# A two-helix minibinder against an Actinomycetes ABM domain-containing protein

The starting design was a 64-residue minibinder that laid two helices against its target, an ABM domain-containing protein from Actinomycetes. Nothing here was measured: all structures and outcomes were computed.

Target: MLVVTRLRTPSGPDTPSGPGNPDPAAEQGLREGLLRALAILAAKPGYVGGGVGRNIDDPTLWVLTTHWKNVGSYRRALGSYEGKMHIQPLMVHALDEPSAYEVVEEGTDLNEARSRSLG

Starting design: SKEYREVLADLNETKREHRQDLRELRAKYGESGAERKLKKWLDLDFREAKRIYENQLDAIARAQ

Computed backbone of the complex, before any changes:
């Protein structure tokens, strides 16, 4: 299971408009929060890999990516004390979009998996 | 099958946990902009997890 969550840096108190010019304090807070989230998740059973990134063209746009053995591992990690304490609050900044993806490899049969996955 | 019942139990636990998460969210943030945004995120995260479990149930049923 791949999880891809995109987030926006919050606007500063003196810069209420536009996502293209991040408040430095808000950006630092989001950066620290996302790196803490990744460290917590990386210590949980069933974690395979992940990363934190910032968009190369839009510095207000961030991404948290994780890879999990299965959906249960992801849910237990997110529903943990550390997940509820340190990760859930970050999601106030998440974009309103789908985050969950099935893994695709050379031999993946998406036609049968797509029928089961979409149904 | 035993496998089907185990996945179904995981799905039912997920539904229960989602309701609890929404109650805890309202208790922590009240009726606020933060509560609305986090509720949207929790609902979407839950919907996607539920779909994965449902697809697993469908796959097990077809394999019979």
């Amino acid at each position: 299971m791949l999880v891809v969550t995109r987030l926006r840096t919050p606007s500063g108190p003196d810069t209420p408009s536009g996502p293209g010019n991040p408040d430095p304090a808000a950006e630092q807070g989001l950066r620290e929060g996302l790196l803490r989230a990744l460290a917590i998740l990386a210590a949980k059973p069933g974690y395979v890999g992940g990363g934190v990134g910032r968009n190369i063209d839009d510095p207000t746009l961030w991404v948290l990516t994780t890879h999990w053995k299965n959906v249960g591992s992801y849910r237990r990690a997110l529903g943990s004390y550390e997940g509820k304490m340190h990760i859930q609050p970050l999601m106030v900044h998440a974009l309103d979009e789908p985050s969950a993806y099935e893994v695709v490899e050379e031999g993946t049969d998406l036609n049968e998996a797509r029928s089961r996955s979409l149904g | 099958s035993k496998e089907y019942r185990e996945v179904l139990a995981d799905l039912n636990e997920t539904k229960r946990e989602h309701r609890q998460d929404l109650r805890e969210l309202r208790a922590k943030y009240g009726e606020s902009g933060a509560e609305r945004k986090l509720k949207k995120w929790l609902d979407l995260d839950f919907r996607e997890a539920k779909r994965i479990y449902e697809n697993q149930l469908d796959a097990i049923a077809r394999a019979q």

On binder helix 1, Thr14 and Glu17 engaged target Arg75, while Asp21 and Glu24 paired with target Lys84. On helix 2, Lys37, Leu38 and Trp41 covered a hydrophobic patch of target Leu78, Met91 and Val92. Further along, Asp45 hydrogen-bonded to target Tyr74, Glu48 lay against the target's Pro98–Ala100 loop, and Ile52 and Tyr53 rested on target Val71.

Each design was compared with the baseline, the best so far, and its substitutions were kept only if it became the new baseline. Below, Met1 and residues numbered above 64 belong to the target, and all others to the binder.

## The contact face of helix 2

Leu38Lys + Leu42Arg made the modelled interaction far weaker. Leu38 had packed against target Met91 and Val92, and Leu42 against Gln88. The variant could not be placed reliably, perhaps because two charges were costly to bury on a largely nonpolar surface.

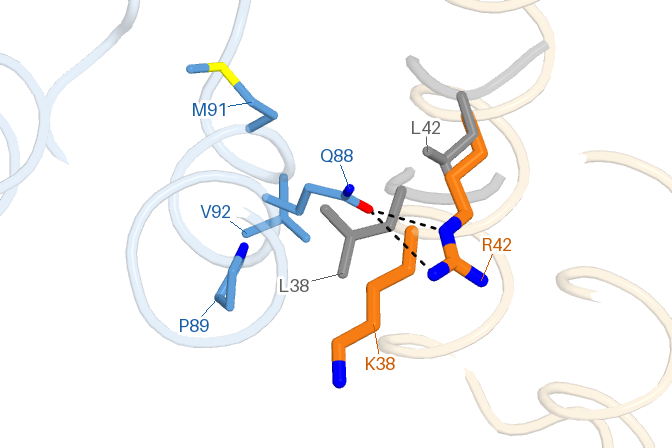
Leu38Lys + Leu42Arg near target Gln88, Met91 and Val92, with old side chains gray, new ones orange and target residues blue. Here and below, any dashes link polar atoms that lie close in one sampled model; the text goes by what most predictions agree on, which may be fewer bonds.

Glu48Val + Asn55Trp came out far behind in the prediction. Glu48 had hydrogen-bonded to the backbone of target Ser99 and Ala100, whereas valine merely touched Ala100. Trp55 reached target Asn111, but the binder shifted, parting Leu44 from Glu97 and Ile52 from Met1. Losing the loop anchor was a plausible cause, as was the added bulk.

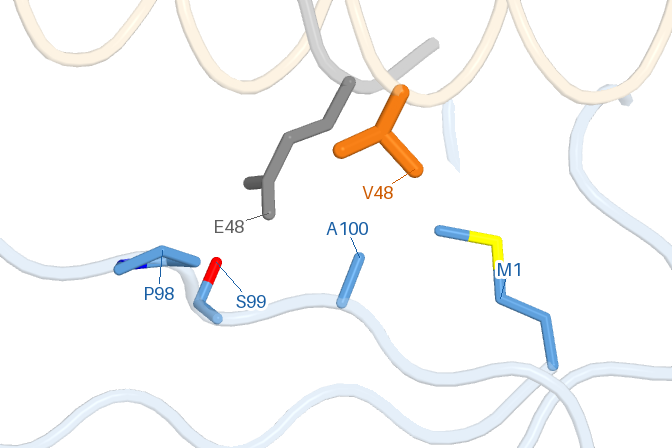
Glu48Val beside target Pro98, Ser99 and Ala100.

Tyr29Leu + Gln56Val was far inferior by the score. The original residues had only grazed target Pro89 and Val71, respectively, so their contacts did not explain why the variant lacked a dependable binding pose.

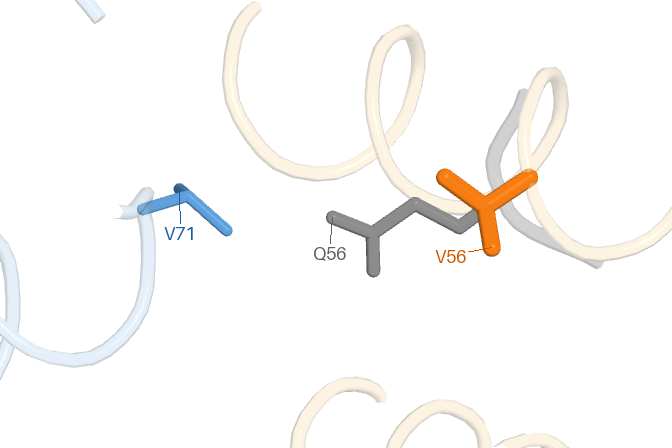
Gln56Val near target Val71, overlaid on the baseline pose.

Leu44Asn + Ala49Tyr left the modelled interaction about as strong as before. Position 44 traded packing on target Glu97 for a hydrogen bond to Asp96. Tyr49 extended alanine's contact with Arg75 to Val71 and Tyr74, but binder Asp45 lost its hold on Tyr74. Gains and losses may have cancelled.

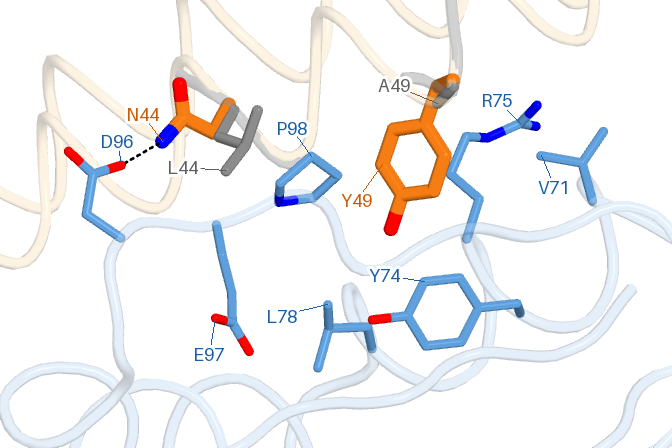
Leu44Asn + Ala49Tyr with target Val71, Tyr74, Arg75, Asp96 and Glu97.

Gln56Met was predicted to destabilize the complex greatly. Glutamine had only brushed target Val71, yet with methionine no trustworthy placement emerged. Position 56 seemed to matter for reasons its contacts did not reveal.

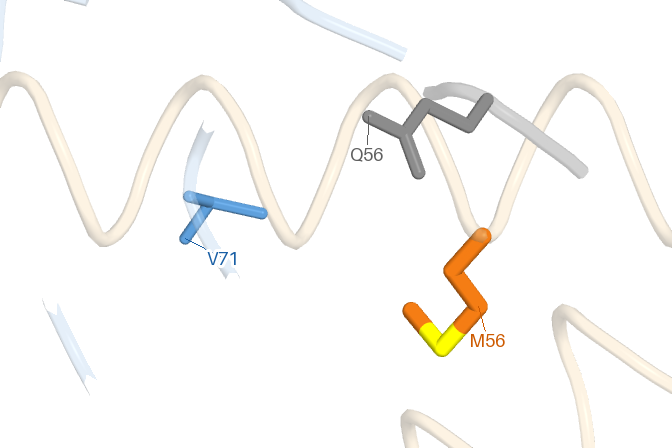
Gln56Met near target Val71, overlaid on the baseline pose.

## Around target Arg75 and Lys84

Asp10Glu + Asp21Asn came out ahead in the prediction and became the baseline. Asp10 had lacked a steady partner, and the longer glutamate just reached target Gly72 and Arg76. Asn21 gave up the salt bridge to target Lys84, keeping only a faint contact. Neither change clearly accounted for the gain.

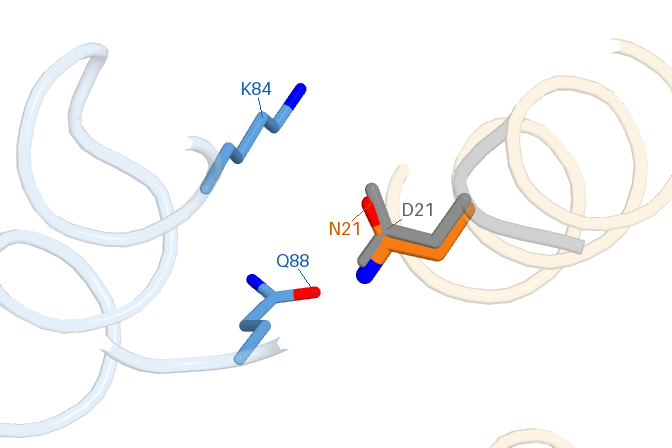
Asp21Asn beside target Lys84 and Gln88.

With Glu17Asp + Arg62Glu, the modelled interaction got stronger, and both were carried forward. The shorter Asp17 kept the salt bridge to target Arg75, while position 62 lost its pairing with target Glu112. Binder Glu10 now bridged to Arg75 and Arg76, and Glu13 to Arg75, although Asp45 lost its own bridge to Arg75. A better-fitting acidic cluster may have helped, but neither substitution was tested alone.

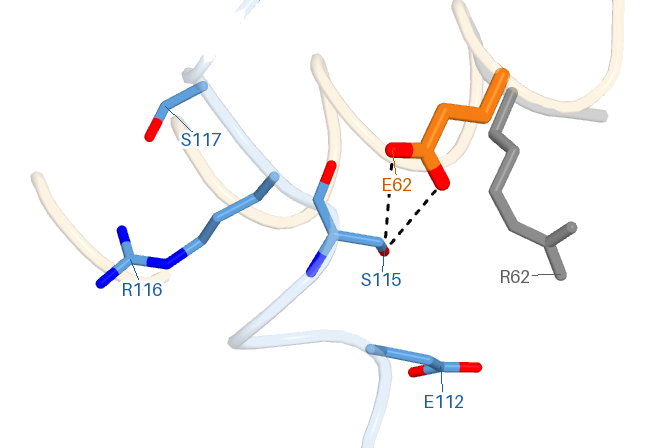
Arg62Glu near target Glu112, Ser115 and Arg116.

Ala49Trp finished about level with the baseline in the prediction. Where alanine had skimmed target Val71, the indole packed against Val71, Tyr74, Arg75 and Leu78. As in the Tyr49 design, binder Asp45 lost Tyr74, suggesting that a large ring here displaced useful contacts while adding its own.

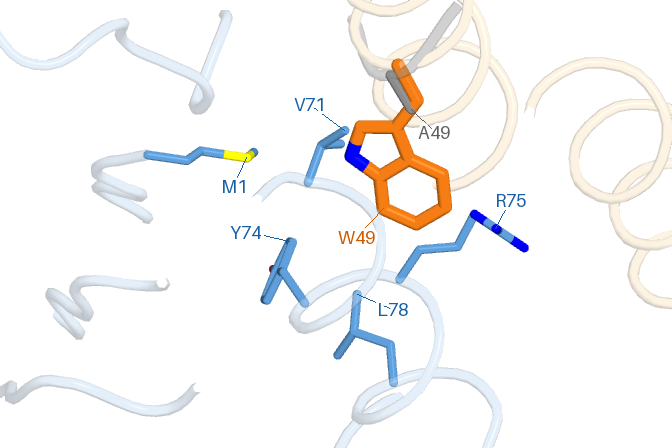
Ala49Trp among target Val71, Tyr74, Arg75 and Leu78.

## The target's Met91–Val92 patch and Asp96

Leu38Gln + Glu62Asp weakened the modelled interaction sharply. Gln38 retained target Val92 but lost Met91, and binder Leu44, Asp45 and Glu48 each lost some packing. Asp62 gained a salt bridge to target Arg114. A polar amide on the hydrophobic patch was the likelier cause of the drop.

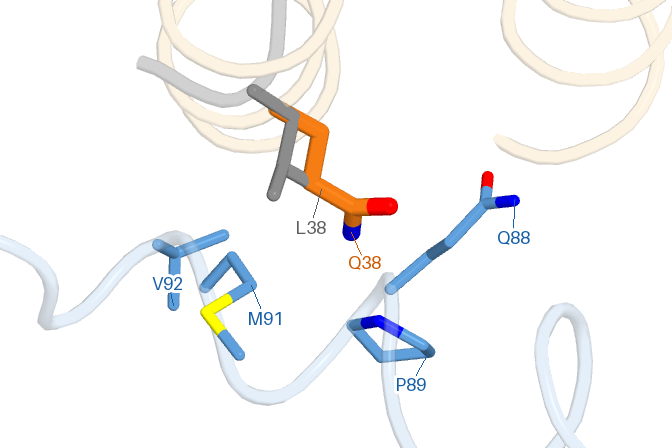
Leu38Gln against target Met91 and Val92.

Lys40Val + Trp41Tyr proved inferior by the score. Val40 still touched target Asp96 but could not form lysine's salt bridge, which binder Lys37 took over. The smaller Tyr41 kept target Met91 and lost Leu78. Either substitution could have been responsible.

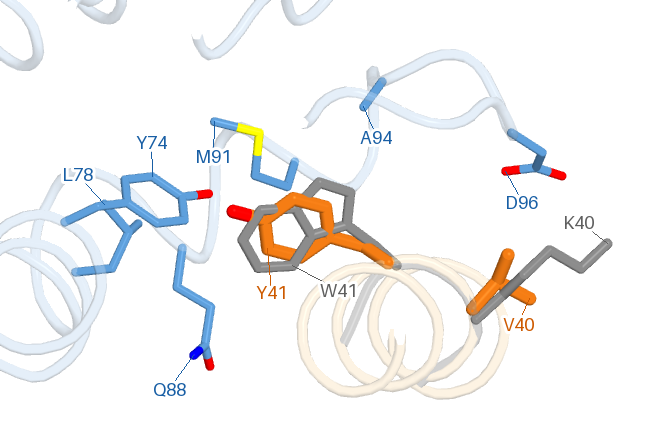
Lys40Val + Trp41Tyr with target Leu78, Met91 and Asp96.

Lys37Trp fell far behind in the prediction. Lysine had lain against target Val92, and the variant had no reliable docked position. A broad, rigid ring may not have fitted where a flexible chain did.

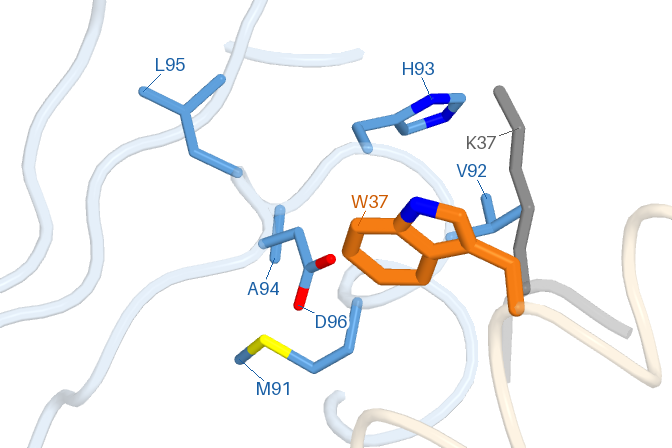
Lys37Trp near target Met91, Val92 and Asp96, overlaid on the baseline pose.

Lys40Arg + Glu62Arg made little difference to predicted stability. Arg40 preserved the salt bridge to target Asp96, as expected of another long, positive side chain. Arg62 made only a glancing contact with target Asn111, where glutamate had had no steady partner.

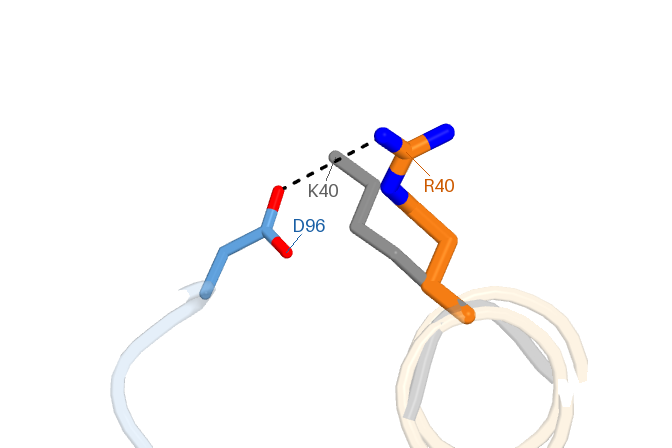
Lys40Arg beside target Asp96.

Trp41Tyr alone was comparable to the baseline by the score. Tyrosine again held target Met91 and lost Leu78, so the smaller ring appeared sufficient. This pointed to Lys40Val as the costly half of the earlier pair, at least alongside Tyr41.

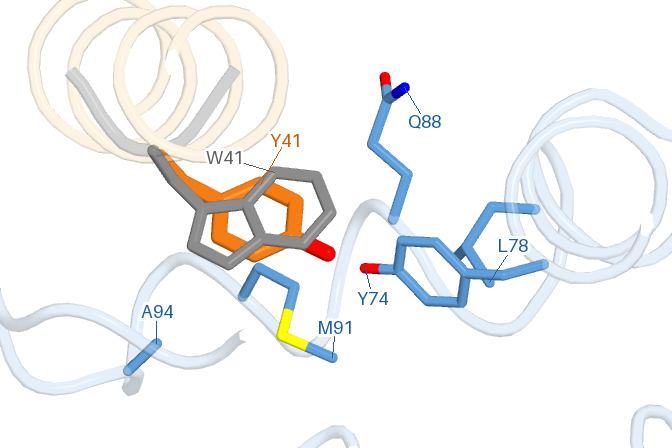
Trp41Tyr near target Leu78 and Met91.

## Polar contacts at target Tyr74 and Arg75

For Glu13Pro + Glu62Ala, the prediction was a severely destabilized complex. Glu13 had formed a salt bridge with target Arg75, while Glu62 had no lasting contact. The variant could not be positioned with confidence, plausibly because proline, lacking a backbone amide hydrogen, disrupted helix 1.

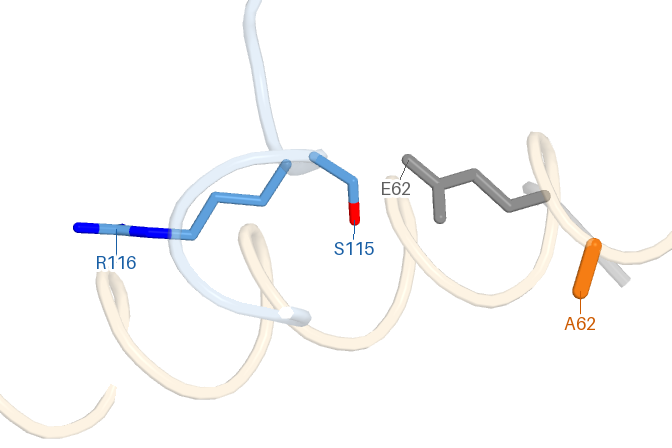
Glu62Ala near target Ser115 and Arg116, overlaid on the baseline pose.

Ala49Ser + Asn55Thr scarcely changed the modelled strength of the interaction. Thr55 lost a marginal contact with target Arg116. Ser49 hydrogen-bonded to target Arg75, which regained its bridge to Asp45 but lost its polar bonds to Glu10, Glu13 and Thr14. The arginine seemed to exchange partners between the helices at little net cost.

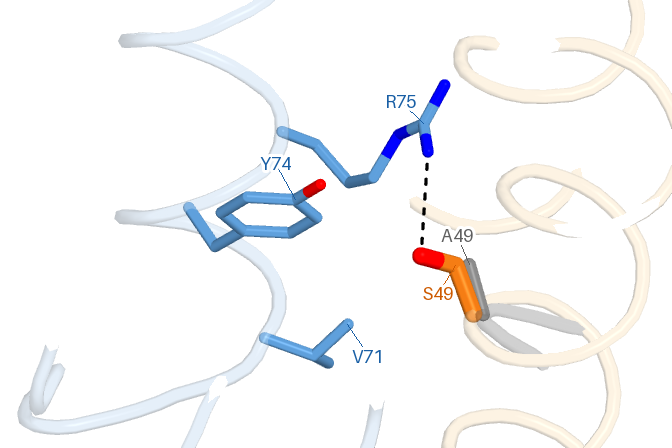
Ala49Ser with target Val71, Tyr74 and Arg75.

Asp17Tyr was markedly inferior by the score. The ring lay on target Gly79 and Lys84 and hydrogen-bonded to Gln88, but the salt bridge to Arg75 was gone. Glu10, Glu13 and Thr14 also lost their bonds to Arg75. The preceding design had tolerated those secondary losses, which suggested that an acid at 17 mattered in itself, or that the ring fitted poorly.

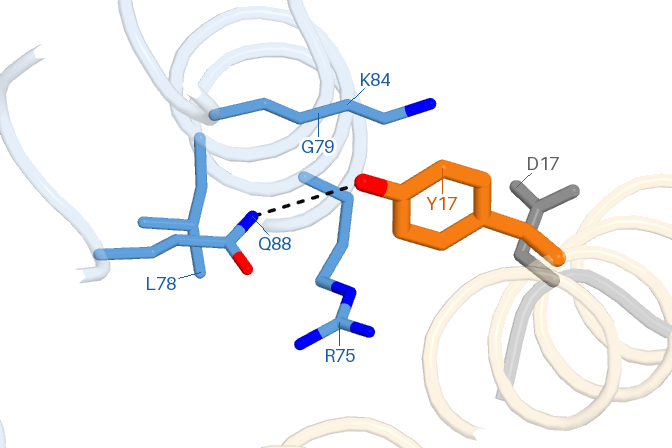
Asp17Tyr among target Arg75, Gly79, Lys84 and Gln88.

Asp45Gln was predicted to stabilize the complex and entered the baseline. Glutamine kept the hydrogen bond to target Tyr74, and binder Glu48 gained one to Ser99, although Lys40 let go of Asp96 and Leu44 of Glu97. A longer, neutral neighbour may have let Glu48 settle better against the loop.

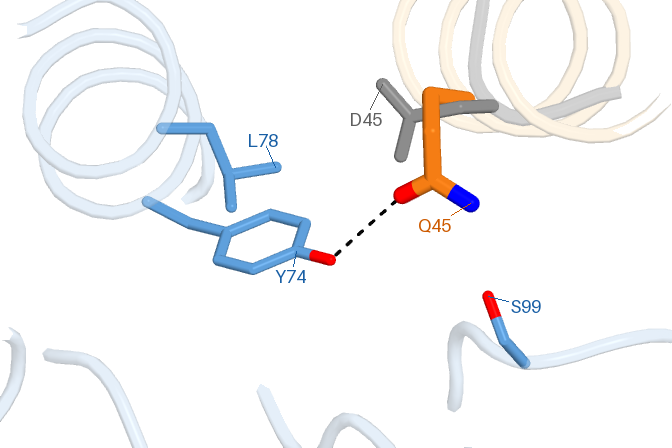
Asp45Gln with target Tyr74, Leu78 and Ser99.

## The rim at target Val92, Arg114 and Arg116

Ala34Met + Glu62Asp came out roughly even in the prediction. Met34 packed against target Val92, which alanine had hardly reached. The shorter Asp62 lost the salt bridge that Glu62 made with target Arg114 in this baseline. The two effects may have been small or offsetting.

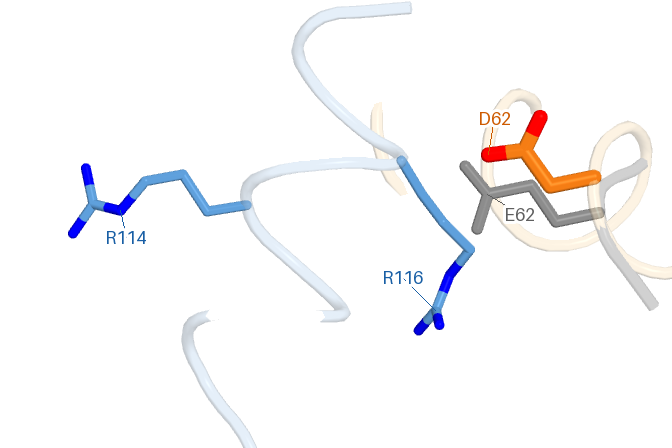
Glu62Asp near target Arg114 and Arg116.

After Arg51His, the modelled interaction was essentially unchanged. Arg51 had sat close to the like charge of target Arg116, and histidine made no steady contact. Any repulsion there was probably minor.

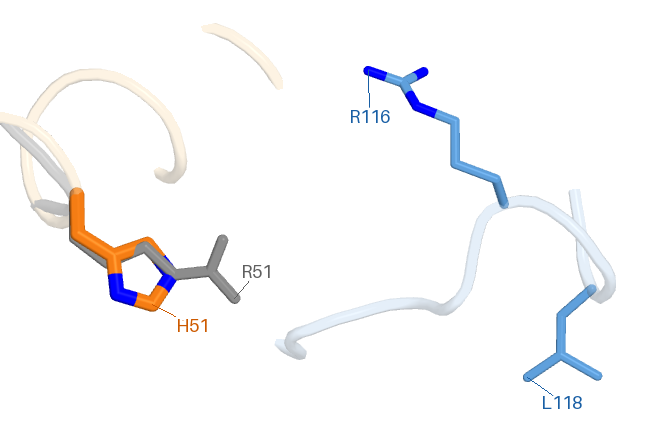
Arg51His near target Arg116 and Leu118.

## The whole interface

The best design carried Asp10Glu + Glu17Asp + Asp21Asn + Asp45Gln + Arg62Glu. It came out far ahead of the start in the prediction, with a confidently modelled interface.

Best design: SKEYREVLAELNETKRDHRQNLRELRAKYGESGAERKLKKWLDLQFREAKRIYENQLDAIAEAQ

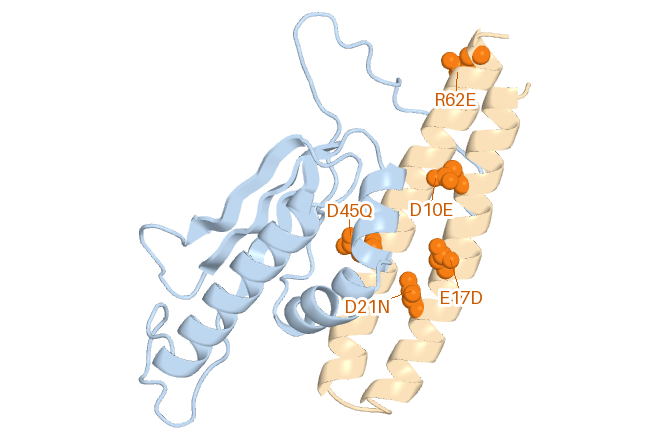
The final complex, with the target pale blue, the binder pale orange and side chains that differ from the start as orange spheres.

The predictions favored an acidic face on helix 1, with Glu10, Glu13 and Asp17 joining Thr14 around target Arg75, and Glu24 pairing with Lys84. On helix 2, they favored Lys37, a nonpolar Leu38 and either tryptophan or tyrosine at 41 over the Met91–Val92 patch. Glutamine outperformed aspartate at 45 beside Tyr74, while Glu48 held the Pro98–Ala100 loop and Ile52 and Tyr53 covered Val71. Position 49 accepted small and aromatic side chains, and position 40 accepted lysine or arginine, though its salt bridge was dispensable.

They disfavored aromatic replacements at 17 and 37, methionine in place of Gln56, and probably valine at 40. On the less certain evidence of paired substitutions, they also argued against polar or charged residues at 38, valine at 48 and proline within helix 1.